# Fitting a helical minibinder to GreA

The starting design was a 63-residue minibinder that laid two helices against GreA, a bacterial transcription elongation factor.

Target sequence: MNDLKPTLLTEEGLQRLTEELEYLTTVKREEIAERLHAAFEDGQDDDFVENAGLEAARNDQAFLEGRIQELEDILKNYEIIKEPNGADSVRIGSWVTISEEGFDEEERYHLVGPAEANPDESRISNESPLGRALLGAKVGDVVQVNSPNGILEFRILKIE

Starting binder sequence: SREEYLRLKYEARDAFAIGMWHIRALGKRNGLSAEEVAEKIEIAKQEFLALEKEIYLTYAANQ

The two are predicted to dock like this:
């Protein structure tokens, strides 16, 4: 089932994820291994302090290895998104400018697949609540988004 | 479950995106400097990254 459903990536997303995997497997993995080794050696002198530091390093390693596995799975089975060509409605790959009702400020987001989503870089997942609400919307539409802080309303100002 | 993990992961990312938007909008309305806004965003980013790690580690422990 999972082998039949490729991860959708932009060209830039493919490059970003490839570079991330290389960094994690070469630099970050070694860094965390050194932290684990240091925490293990320090524990020979003080059991109570050792347990806290070692547990933190083990948690970081687990998170790292989980991310590496996720990236490897993505890069084994992906499909490149062709950028929308002047579409009237929001599609995966669109840049969308929105404003929350009651606010004057605008924000611009790139609607992408979940694998390359990064809100800090204005990339939102088409599978997130906000992304799902935006898909298919047209300029002038108001969409409702369920969030942990309640229901929010956004107006579509521009689609690129 | 993996489905629940992905749901929580994506909800957290969405909340962070909206939160950054609110910080910028309210900061502008309240006359905060660009530096003050950036500091609030950095705090929110660190909280989001910690939450994302916690969500993954909870999922991994149940595997």
């Amino acid at each position: 089932m999972n082998d039949l459903k490729p991860t959708l990536l932009t060209e830039e997303g493919l490059q970003r994820l490839t570079e991330e995997l290389e960094y994690l497997t070469t630099v970050k993995r070694e860094e965390i291994a050194e932290r684990l080794h240091a925490a293990f050696e320090d524990g020979q002198d003080d059991d109570f302090v050792e347990n806290a530091g070692l547990e933190a390093a083990r948690n970081d390693q687990a998170f790292l290895e989980g991310r590496i596995q996720e990236l490897e799975d993505i890069l084994k089975n992906y499909e490149i998104i062709k950028e929308p060509n002047g579409a009237d409605s929001v599609r995966i790959g669109s840049w969308v400018t929105i404003s929350e009702e009651g606010f004057d400020e605008e924000e611009r987001y790139h609607l992408v697949g979940p694998a390359e989503a990064n809100p800090d870089e204005s990339r939102i997942s088409n599978e997130s609540p906000l992304g799902r609400a935006l898909l298919g919307a047209k300029v002038g539409d108001v969409v409702q988004v369920n969030s942990p802080n309640g229901i929010l309303e956004f107006r579509i100002l521009k689609i690129e | 479950s993996r489905e629940e993990y992905l749901r929580l992961k994506y909800e957290a990312r969405d909340a962070f995106a909206i939160g950054m938007w609110h910080i910028r909008a309210l900061g502008k309305r309240n006359g905060l400097s660009a530096e003050e806004v950036a500091e609030k965003i950095e705090i929110a980013k660190q909280e989001f990254l910690a939450l994302e790690k916690e969500i993954y580690l909870t999922y991994a422990a149940n595997q």

Binder helix 1 supplied most of the interface. Its Asp14 sat against target Ser128, Pro129 and Leu130, its Phe16 and Met20 covered target Pro119 and Asp120, and its Trp21 lay among target Glu100, Glu105 and Glu107. Binder helix 2 brought Lys53 and Tyr56 against a target helix at Phe63.

All complexes here were predicted, and their binding was judged by computation rather than measurement. Each new design was made from the best so far, called the incumbent, and all changes were to the binder.

## The Leu130 and Pro119 surfaces

The first design carried D14V+A25V. Binder Asp14 had hydrogen-bonded to the backbone of target Leu130, while binder Ala25 had rested on target Phe103. Given these changes, the design was expected to fall far short of the incumbent in binding GreA. It could not be placed reliably on the target. Valine's side chain cannot form the aspartate's hydrogen bond, a plausible cause, although the added bulk at position 25 may also have mattered.

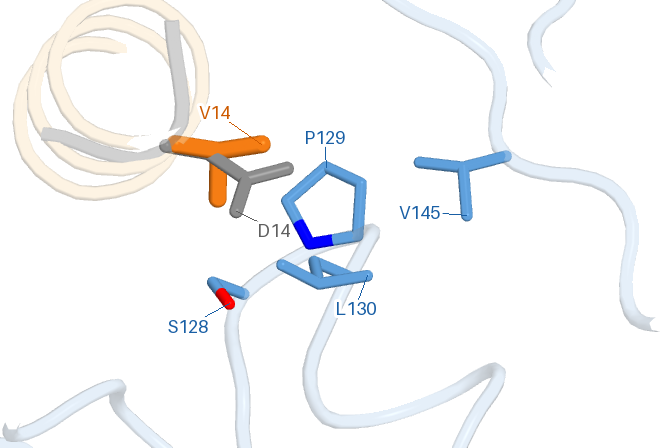
D14V, overlaid on the earlier pose, with the old side chain gray, the new one orange, and target Ser128, Pro129, Leu130 and Val145 blue. Here and below, any dashes link polar atoms that lie close in one sampled model; the description keeps to bonds found in a majority of the models.

D14N+K45Y altered the same aspartate along with binder Lys45, which had formed a salt bridge with target Asp120. Predicted binding was sharply down against the incumbent, again without a dependable pose. Asparagine keeps roughly the shape of aspartate without its charge, and tyrosine cannot form a salt bridge, so either lost charge could have been responsible.

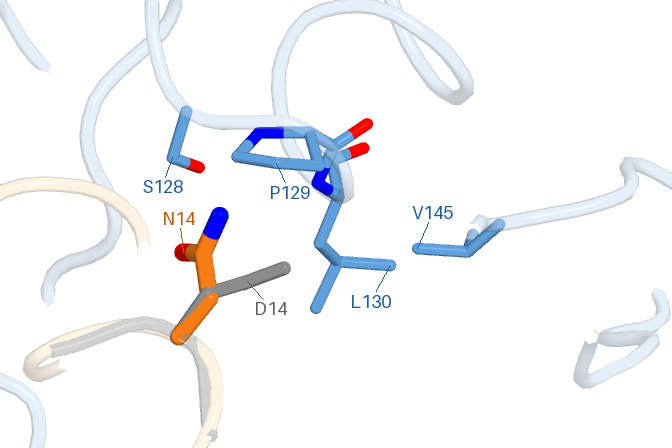
D14N, overlaid on the earlier pose, beside target Ser128, Pro129 and Leu130.

F16L+R24K replaced binder Phe16, which had lain over target Pro119 and Asp120, and binder Arg24, which had paired with target Glu107. The variant was predicted to gain affinity and became the incumbent. Leu16 kept the proline contact, Lys24 kept the salt bridge, and binder Trp21 now also reached target Glu106. A smaller hydrophobic group may have suited the proline loop better, but neither change was tested alone.

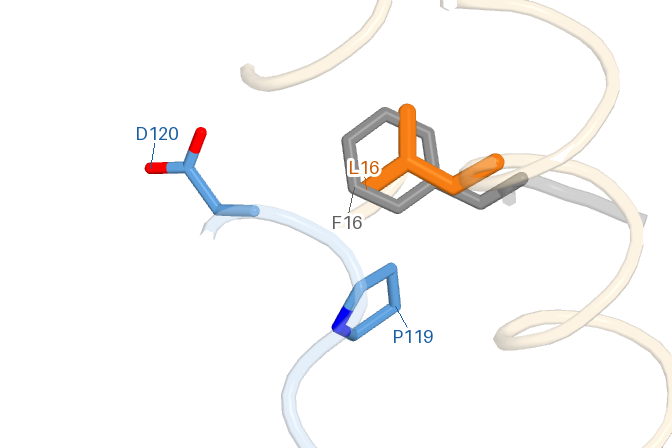
F16L beside target Pro119 and Asp120.

M20R put a positive charge where binder Met20 had touched target Pro119. With this change, the design was expected to bind less well than the incumbent. Arg20 formed a salt bridge with target Asp120 and a hydrogen bond to the Pro119 backbone, while binder Trp21 lost target Glu106. Polar groups must shed water to pair, so the new bonds may have been worth less than they appeared.

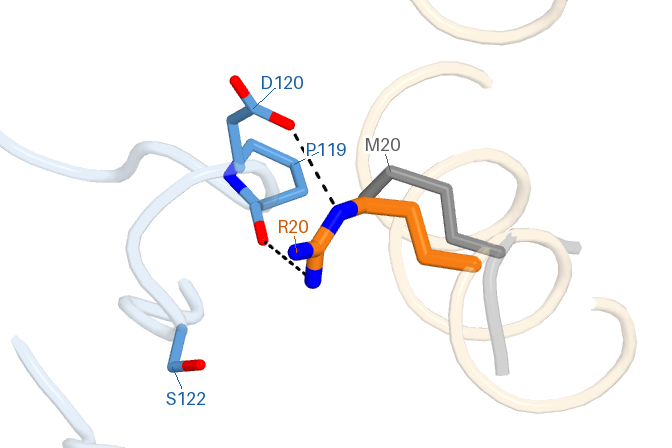
M20R with target Pro119, Asp120 and Ser122.

R13F+K24H changed binder Arg13, which had hydrogen-bonded to the backbone of target Pro114 and touched Pro119, and binder Lys24, the partner of target Glu107. Computed binding was about level with the incumbent, which stayed. Phe13 lay against target Ala117 and Pro119, while His24 found no lasting partner. Binder Trp21 gained target Phe103 but lost Ile98 and Phe154. Either the original polar contacts contributed little, or gains and losses cancelled.

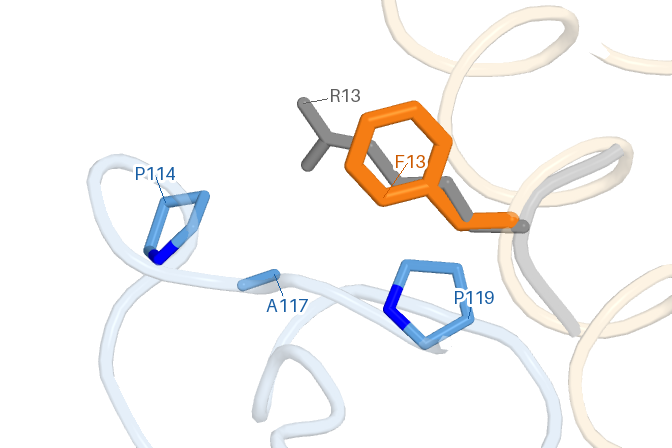
R13F near target Pro114, Ala117 and Pro119.

## Helix 2 against Asp120 and Phe63 of the target

K45R exchanged the binder lysine paired with target Asp120 for another cation. The variant was predicted to keep roughly the incumbent's affinity and was not adopted. Arg45 preserved the salt bridge, as might be expected of a long side chain with the same charge. Elsewhere, binder Tyr10 gained a hydrogen bond to target Glu127, and binder Trp21 lost target Glu106.

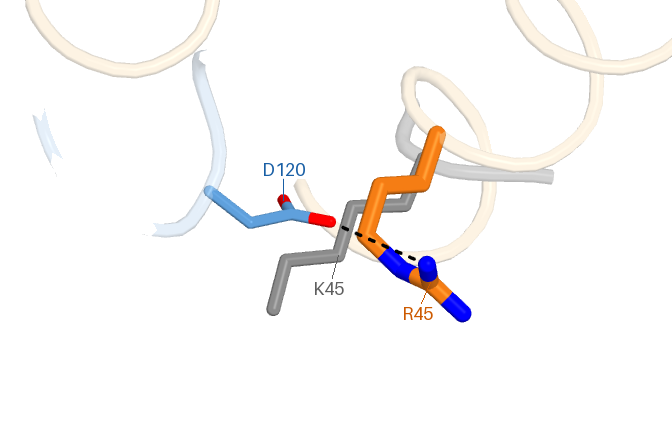
K45R opposite target Asp120.

E52D+K53Y changed binder Glu52, which had only grazed target Phe63, and binder Lys53, which had lain on that ring while pairing with target Asp60. Given this pair, the design was expected to bind far more weakly than the incumbent. No trustworthy pose emerged. Removing the lysine's charge was a plausible cause, but aspartate also favors helices less than glutamate does, and the two effects were not separated.

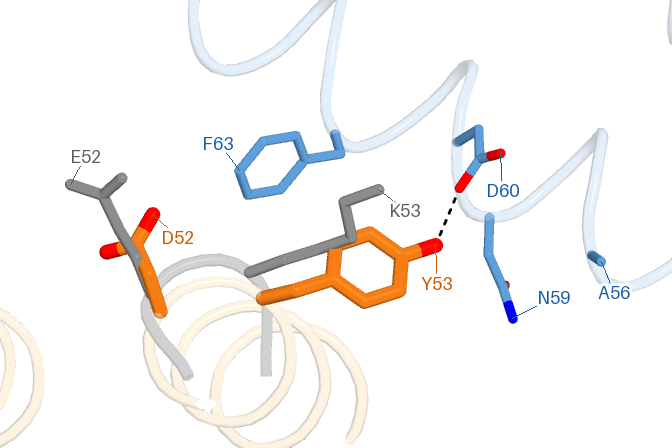
E52D+K53Y with target Ala56, Asn59, Asp60 and Phe63.

## The middle of helix 1

D14L+A17G replaced binder Asp14, here hydrogen-bonded to target Ser128 and the Leu130 backbone, and binder Ala17, which had touched target Tyr109 and Pro119. Modelled binding dropped far below the incumbent's, and the binder's position became uncertain. Leucine's side chain cannot accept hydrogen bonds, while glycine removes a packing methyl group and tends to loosen a helix. Both could have contributed.

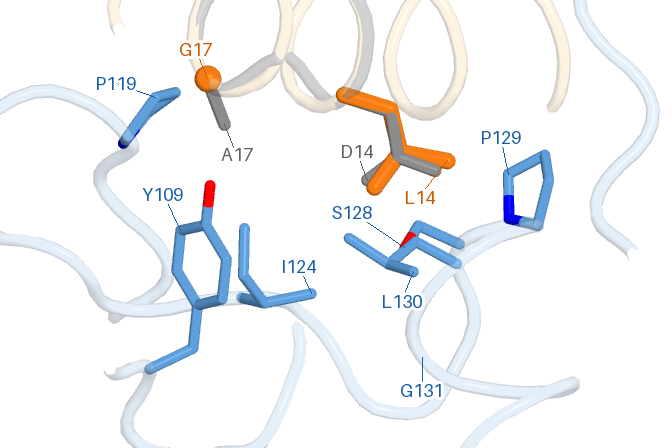
D14L+A17G, overlaid on the earlier pose, among target Tyr109, Pro119, Ser128 and Leu130.

M20R+W21Y changed binder Met20, on target Pro119, together with binder Trp21, which had spread across target Ile98, Ser99, Glu100, Glu106, Glu107 and Phe154. The variant was predicted to gain affinity, and both changes passed into the new incumbent.

Tyr21 hydrogen-bonded to the backbones of target Glu100 and Glu105, and its packing partners included target Phe103 and Phe154. Arg20 paired with target Asp120, and the backbone of binder Ala17 gained a hydrogen bond to target Tyr109. Because M20R alone had been unfavorable on the same incumbent, the gain pointed to the tyrosine, at least in this pairing. It probably suited the site by combining an aromatic face with a hydroxyl that reached the target backbone.

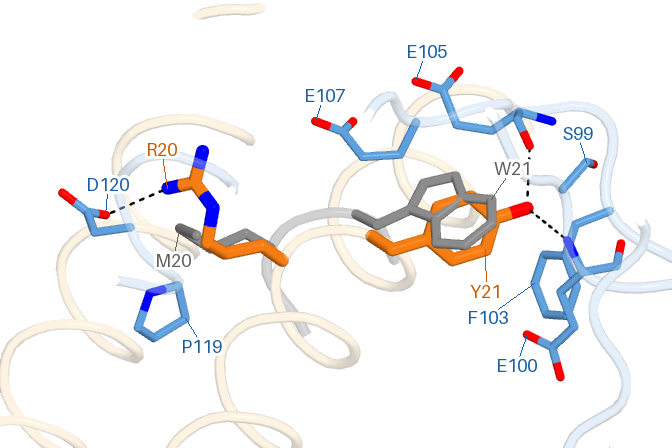
M20R+W21Y with target Glu100, Phe103, Glu105, Glu107 and Asp120.

## The target helix around Phe63

L16M+Y56L replaced binder Leu16, on target Pro119, and binder Tyr56, which had covered target Phe63 and Gly66. With these changes, the design was expected to fall short of the incumbent in binding. Met16 still touched the proline, but Leu56 reached only Phe63, and binder Arg20 switched from target Asp120 to Glu107. A flat ring may cover the surface over a glycine better than leucine can, though the change at position 16 could not be excluded.

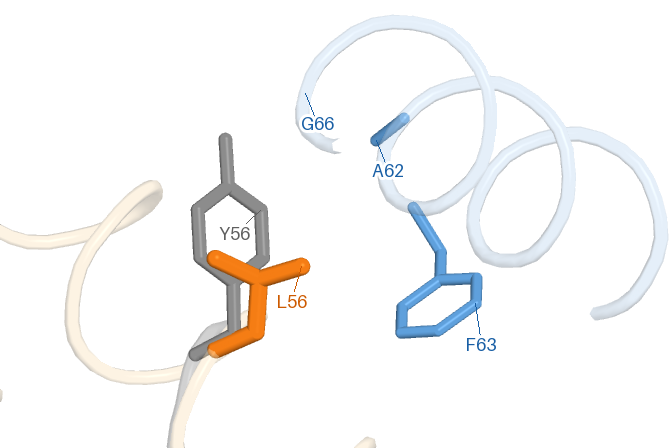
Y56L against target Ala62, Phe63 and Gly66.

K53Q neutralized binder Lys53, which had paired with target Asp60 and leaned on Phe63. Predicted binding was essentially flat, and the incumbent kept its lysine. Gln53 hydrogen-bonded to Asp60 and still lay on Phe63. Charge therefore seemed dispensable here if a flexible polar side chain served both partners, so lost charge alone was unlikely to explain E52D+K53Y.

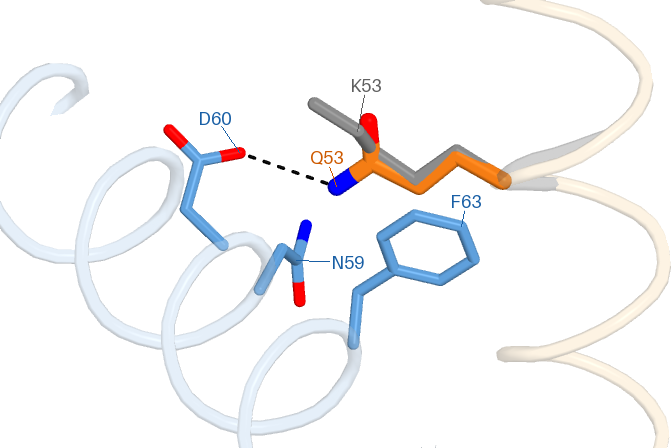
K53Q beside target Asn59, Asp60 and Phe63.

## Helix 1 along the target's strands and loops

D14E+L26F lengthened binder Asp14, bonded to target Ser128 and Leu130, and enlarged binder Leu26, which had touched target Phe103. The variant was predicted to lose much affinity. Glu14 retained the hydrogen bonds, but binder Tyr10 lost its packing against target Glu127 and Ser128, and Phe26 made no consistent contact. The longer acid may have disturbed a closely fitted site, although the loss at position 26 offered another explanation.

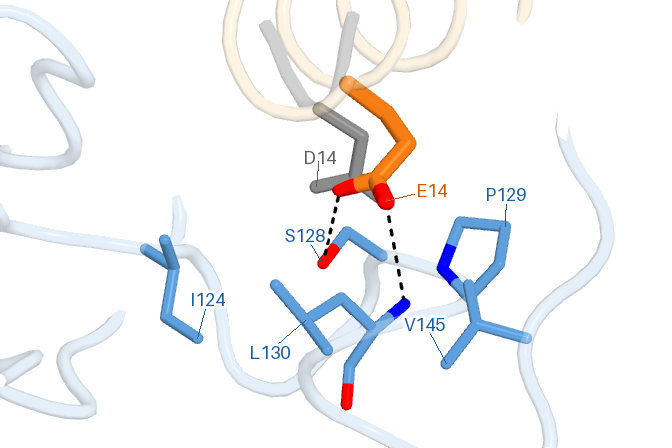
D14E among target Ile124, Ser128, Pro129 and Leu130.

A17F+A25Y replaced two binder alanines with aromatic residues. Ala17 had bonded through its backbone to target Tyr109, and Ala25 had touched target Phe103 and Glu105. Given these changes, the design was expected to trail the incumbent in binding by a wide margin. Phe17 reached target Pro119 and Ile124, and Tyr25 kept Phe103, but the binder moved, and its Tyr10 and Asp14 lost their packing and hydrogen bond, respectively, with target Ser128. The alanines had probably let the helix approach closely.

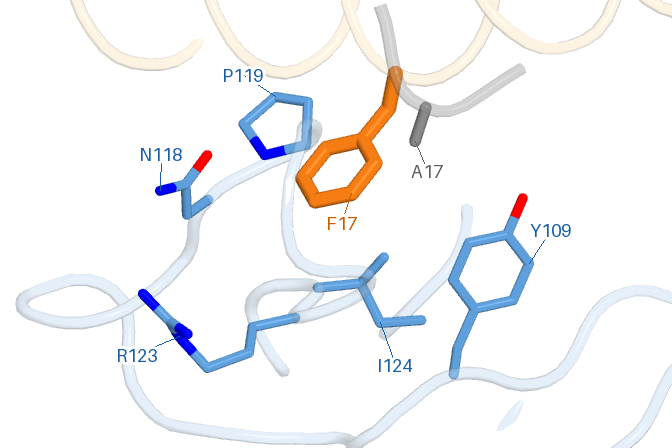
A17F with target Tyr109, Pro119 and Ile124.

R20K+Y21M changed binder Arg20, paired with target Asp120, and binder Tyr21, bonded to the target backbone at Glu100 and Glu105. Computed binding was far down on the incumbent. Lys20 kept the salt bridge, while Met21 settled against target Ile98, Glu107, Tyr109 and Phe154 without the tyrosine's hydrogen bonds. Their loss was the likelier cause, although the changes were not tested apart.

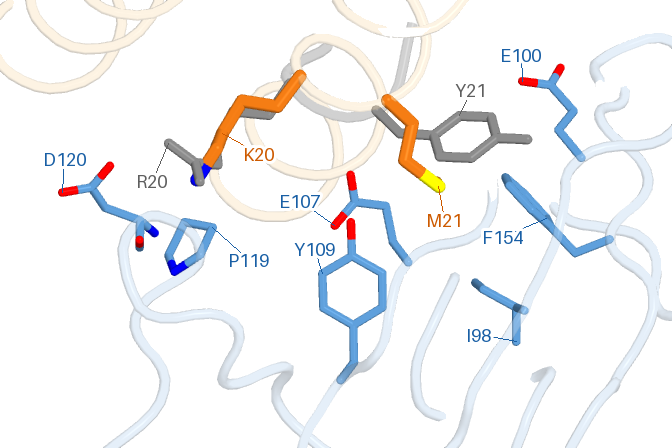
R20K+Y21M with target Ile98, Glu100, Glu107, Asp120 and Phe154.

K9R+Y21N altered that tyrosine again, along with binder Lys9, the salt-bridge partner of target Glu70. The variant was predicted to suffer a large loss of affinity. Arg9 kept the bridge but lay near the like charge of target Arg67. Asn21 touched target Glu107 and hydrogen-bonded to Tyr109, giving up the backbone bonds and the phenylalanine contacts. Both charge repulsion and a side chain too short to span the site may have counted.

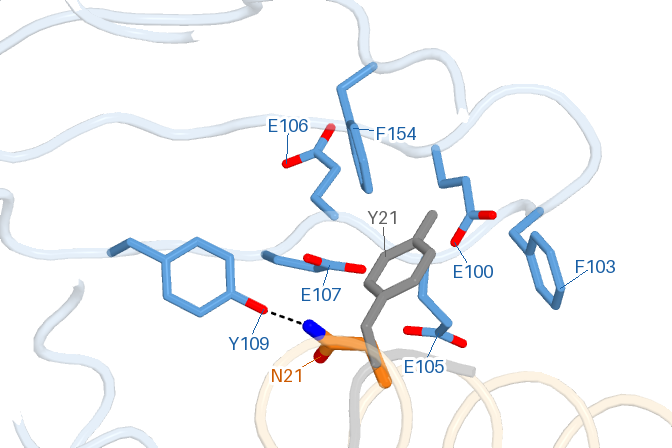
Y21N among target Glu100, Phe103, Glu105, Glu107 and Tyr109.

R13I+I18Y replaced binder Arg13, which had contacted target Pro114, Ala117 and Pro119, and binder Ile18, which had rested on target Leu152. With this pair, the design was expected to bind much less well than the incumbent. Ile13 kept the packing but lost the hydrogen bond to Pro114. Tyr18 touched target Leu130, Ser147, Leu152 and Phe154, while binder Tyr21 lost Phe154. The new ring may have made its contacts at its neighbor's expense.

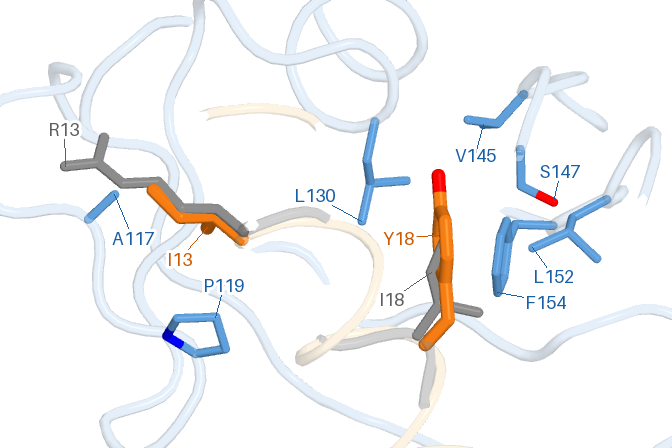
R13I+I18Y with target Ala117, Pro119, Leu130, Leu152 and Phe154.

K9I+Y21A removed the binder lysine paired with target Glu70 and the binder ring that had contacted target Phe103 and Phe154. Predicted binding fell steeply relative to the incumbent, and no reliable arrangement of the complex was found. Alanine could supply neither the tyrosine's packing nor its hydrogen bonds, a likely cause, though the isoleucine may have added to the loss.

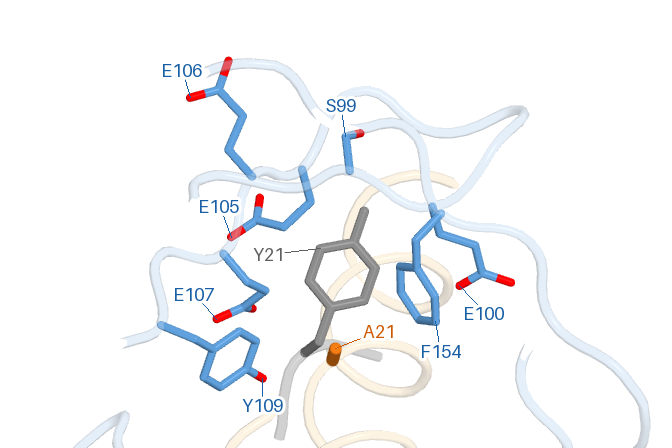
Y21A near target Glu100, Glu105, Glu107 and Phe154.

R13E reversed the charge of binder Arg13, which had bonded to the backbone of target Pro114 and touched Ala117 and Pro119. The variant was predicted to gain affinity and became the incumbent. Glu13 touched only Pro119. Binder Leu16 gained target Asp120, and binder Ala17 gained packing against target Tyr109 and Pro119, while the losses included the salt bridge from binder Lys9 to target Glu70. The middle of the helix may have seated more closely, but the contacts did not clearly explain the gain.

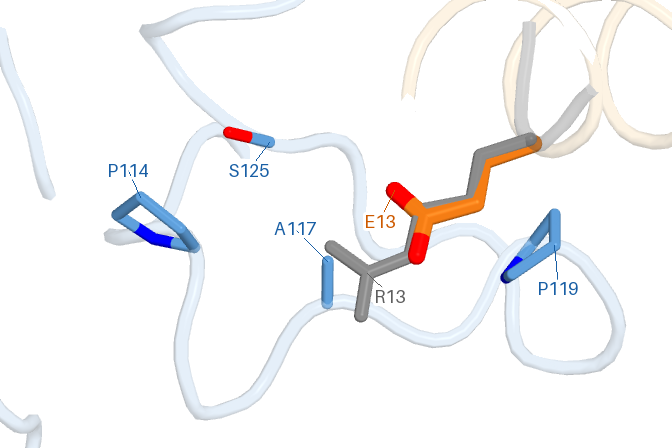
R13E beside target Pro114, Ala117, Pro119 and Ser125.

K24M removed the charge of binder Lys24, which had paired with target Glu107. Given this change, the design was expected to roughly equal the incumbent in binding, and the lysine was retained. Met24 only brushed the glutamate, suggesting that the salt bridge had contributed little, in keeping with the earlier design containing His24.

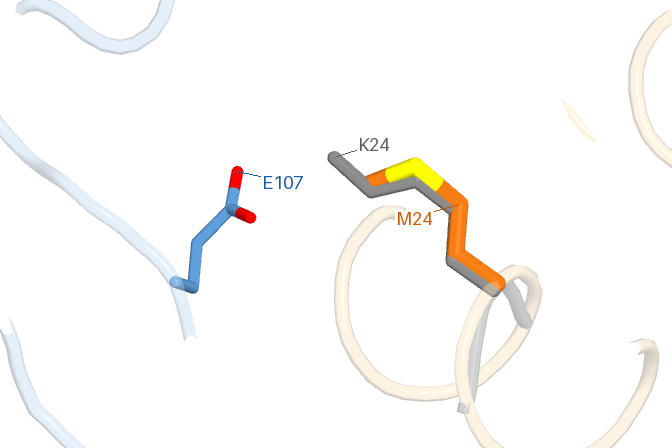
K24M opposite target Glu107.

## The whole interface

The best design overall carried R13E+F16L+M20R+W21Y+R24K. It was predicted to bind far better than the starting design, with a confidently modelled interface.

Final binder sequence: SREEYLRLKYEAEDALAIGRYHIKALGKRNGLSAEEVAEKIEIAKQEFLALEKEIYLTYAANQ

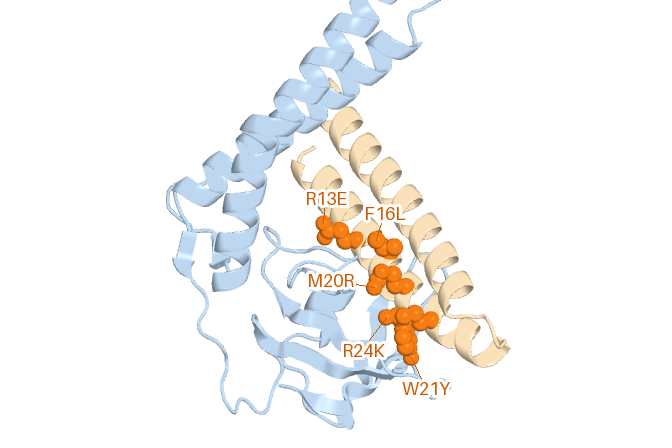
The final complex, with GreA pale blue, the binder pale orange, and side chains that differ from the start as orange spheres.

The predictions favored a binder anchored by hydrogen bonds from helix 1 to the target backbone. The clearest case was tyrosine at binder position 21, which bonded to target Glu100 and Glu105 while lying against Phe103 and Phe154. Aspartate at position 14, facing target Ser128 and Leu130, appeared to be another anchor. Every design that replaced it fared far worse, although each carried a second change.

Around these anchors, the favored binder had alanine at 17 and 25, leucine at 16 and isoleucine at 18. Glutamate was preferred to arginine at 13. Binder Arg20 and Lys45 paired with target Asp120, though Arg20 had not helped alone. Against target Phe63, the favored design kept tyrosine at 56 and a flexible polar residue at 53. Position 45 accepted either lysine or arginine, and position 24 did not need its charge.

The predictions argued against replacing binder Asp14, putting a nonaromatic residue at 21, or crowding positions 17, 18 and 25 with large rings, though these warnings all came from paired changes. They also gave little reason to add a salt bridge for its own sake, since close fit and bonds to the target backbone appeared to matter more.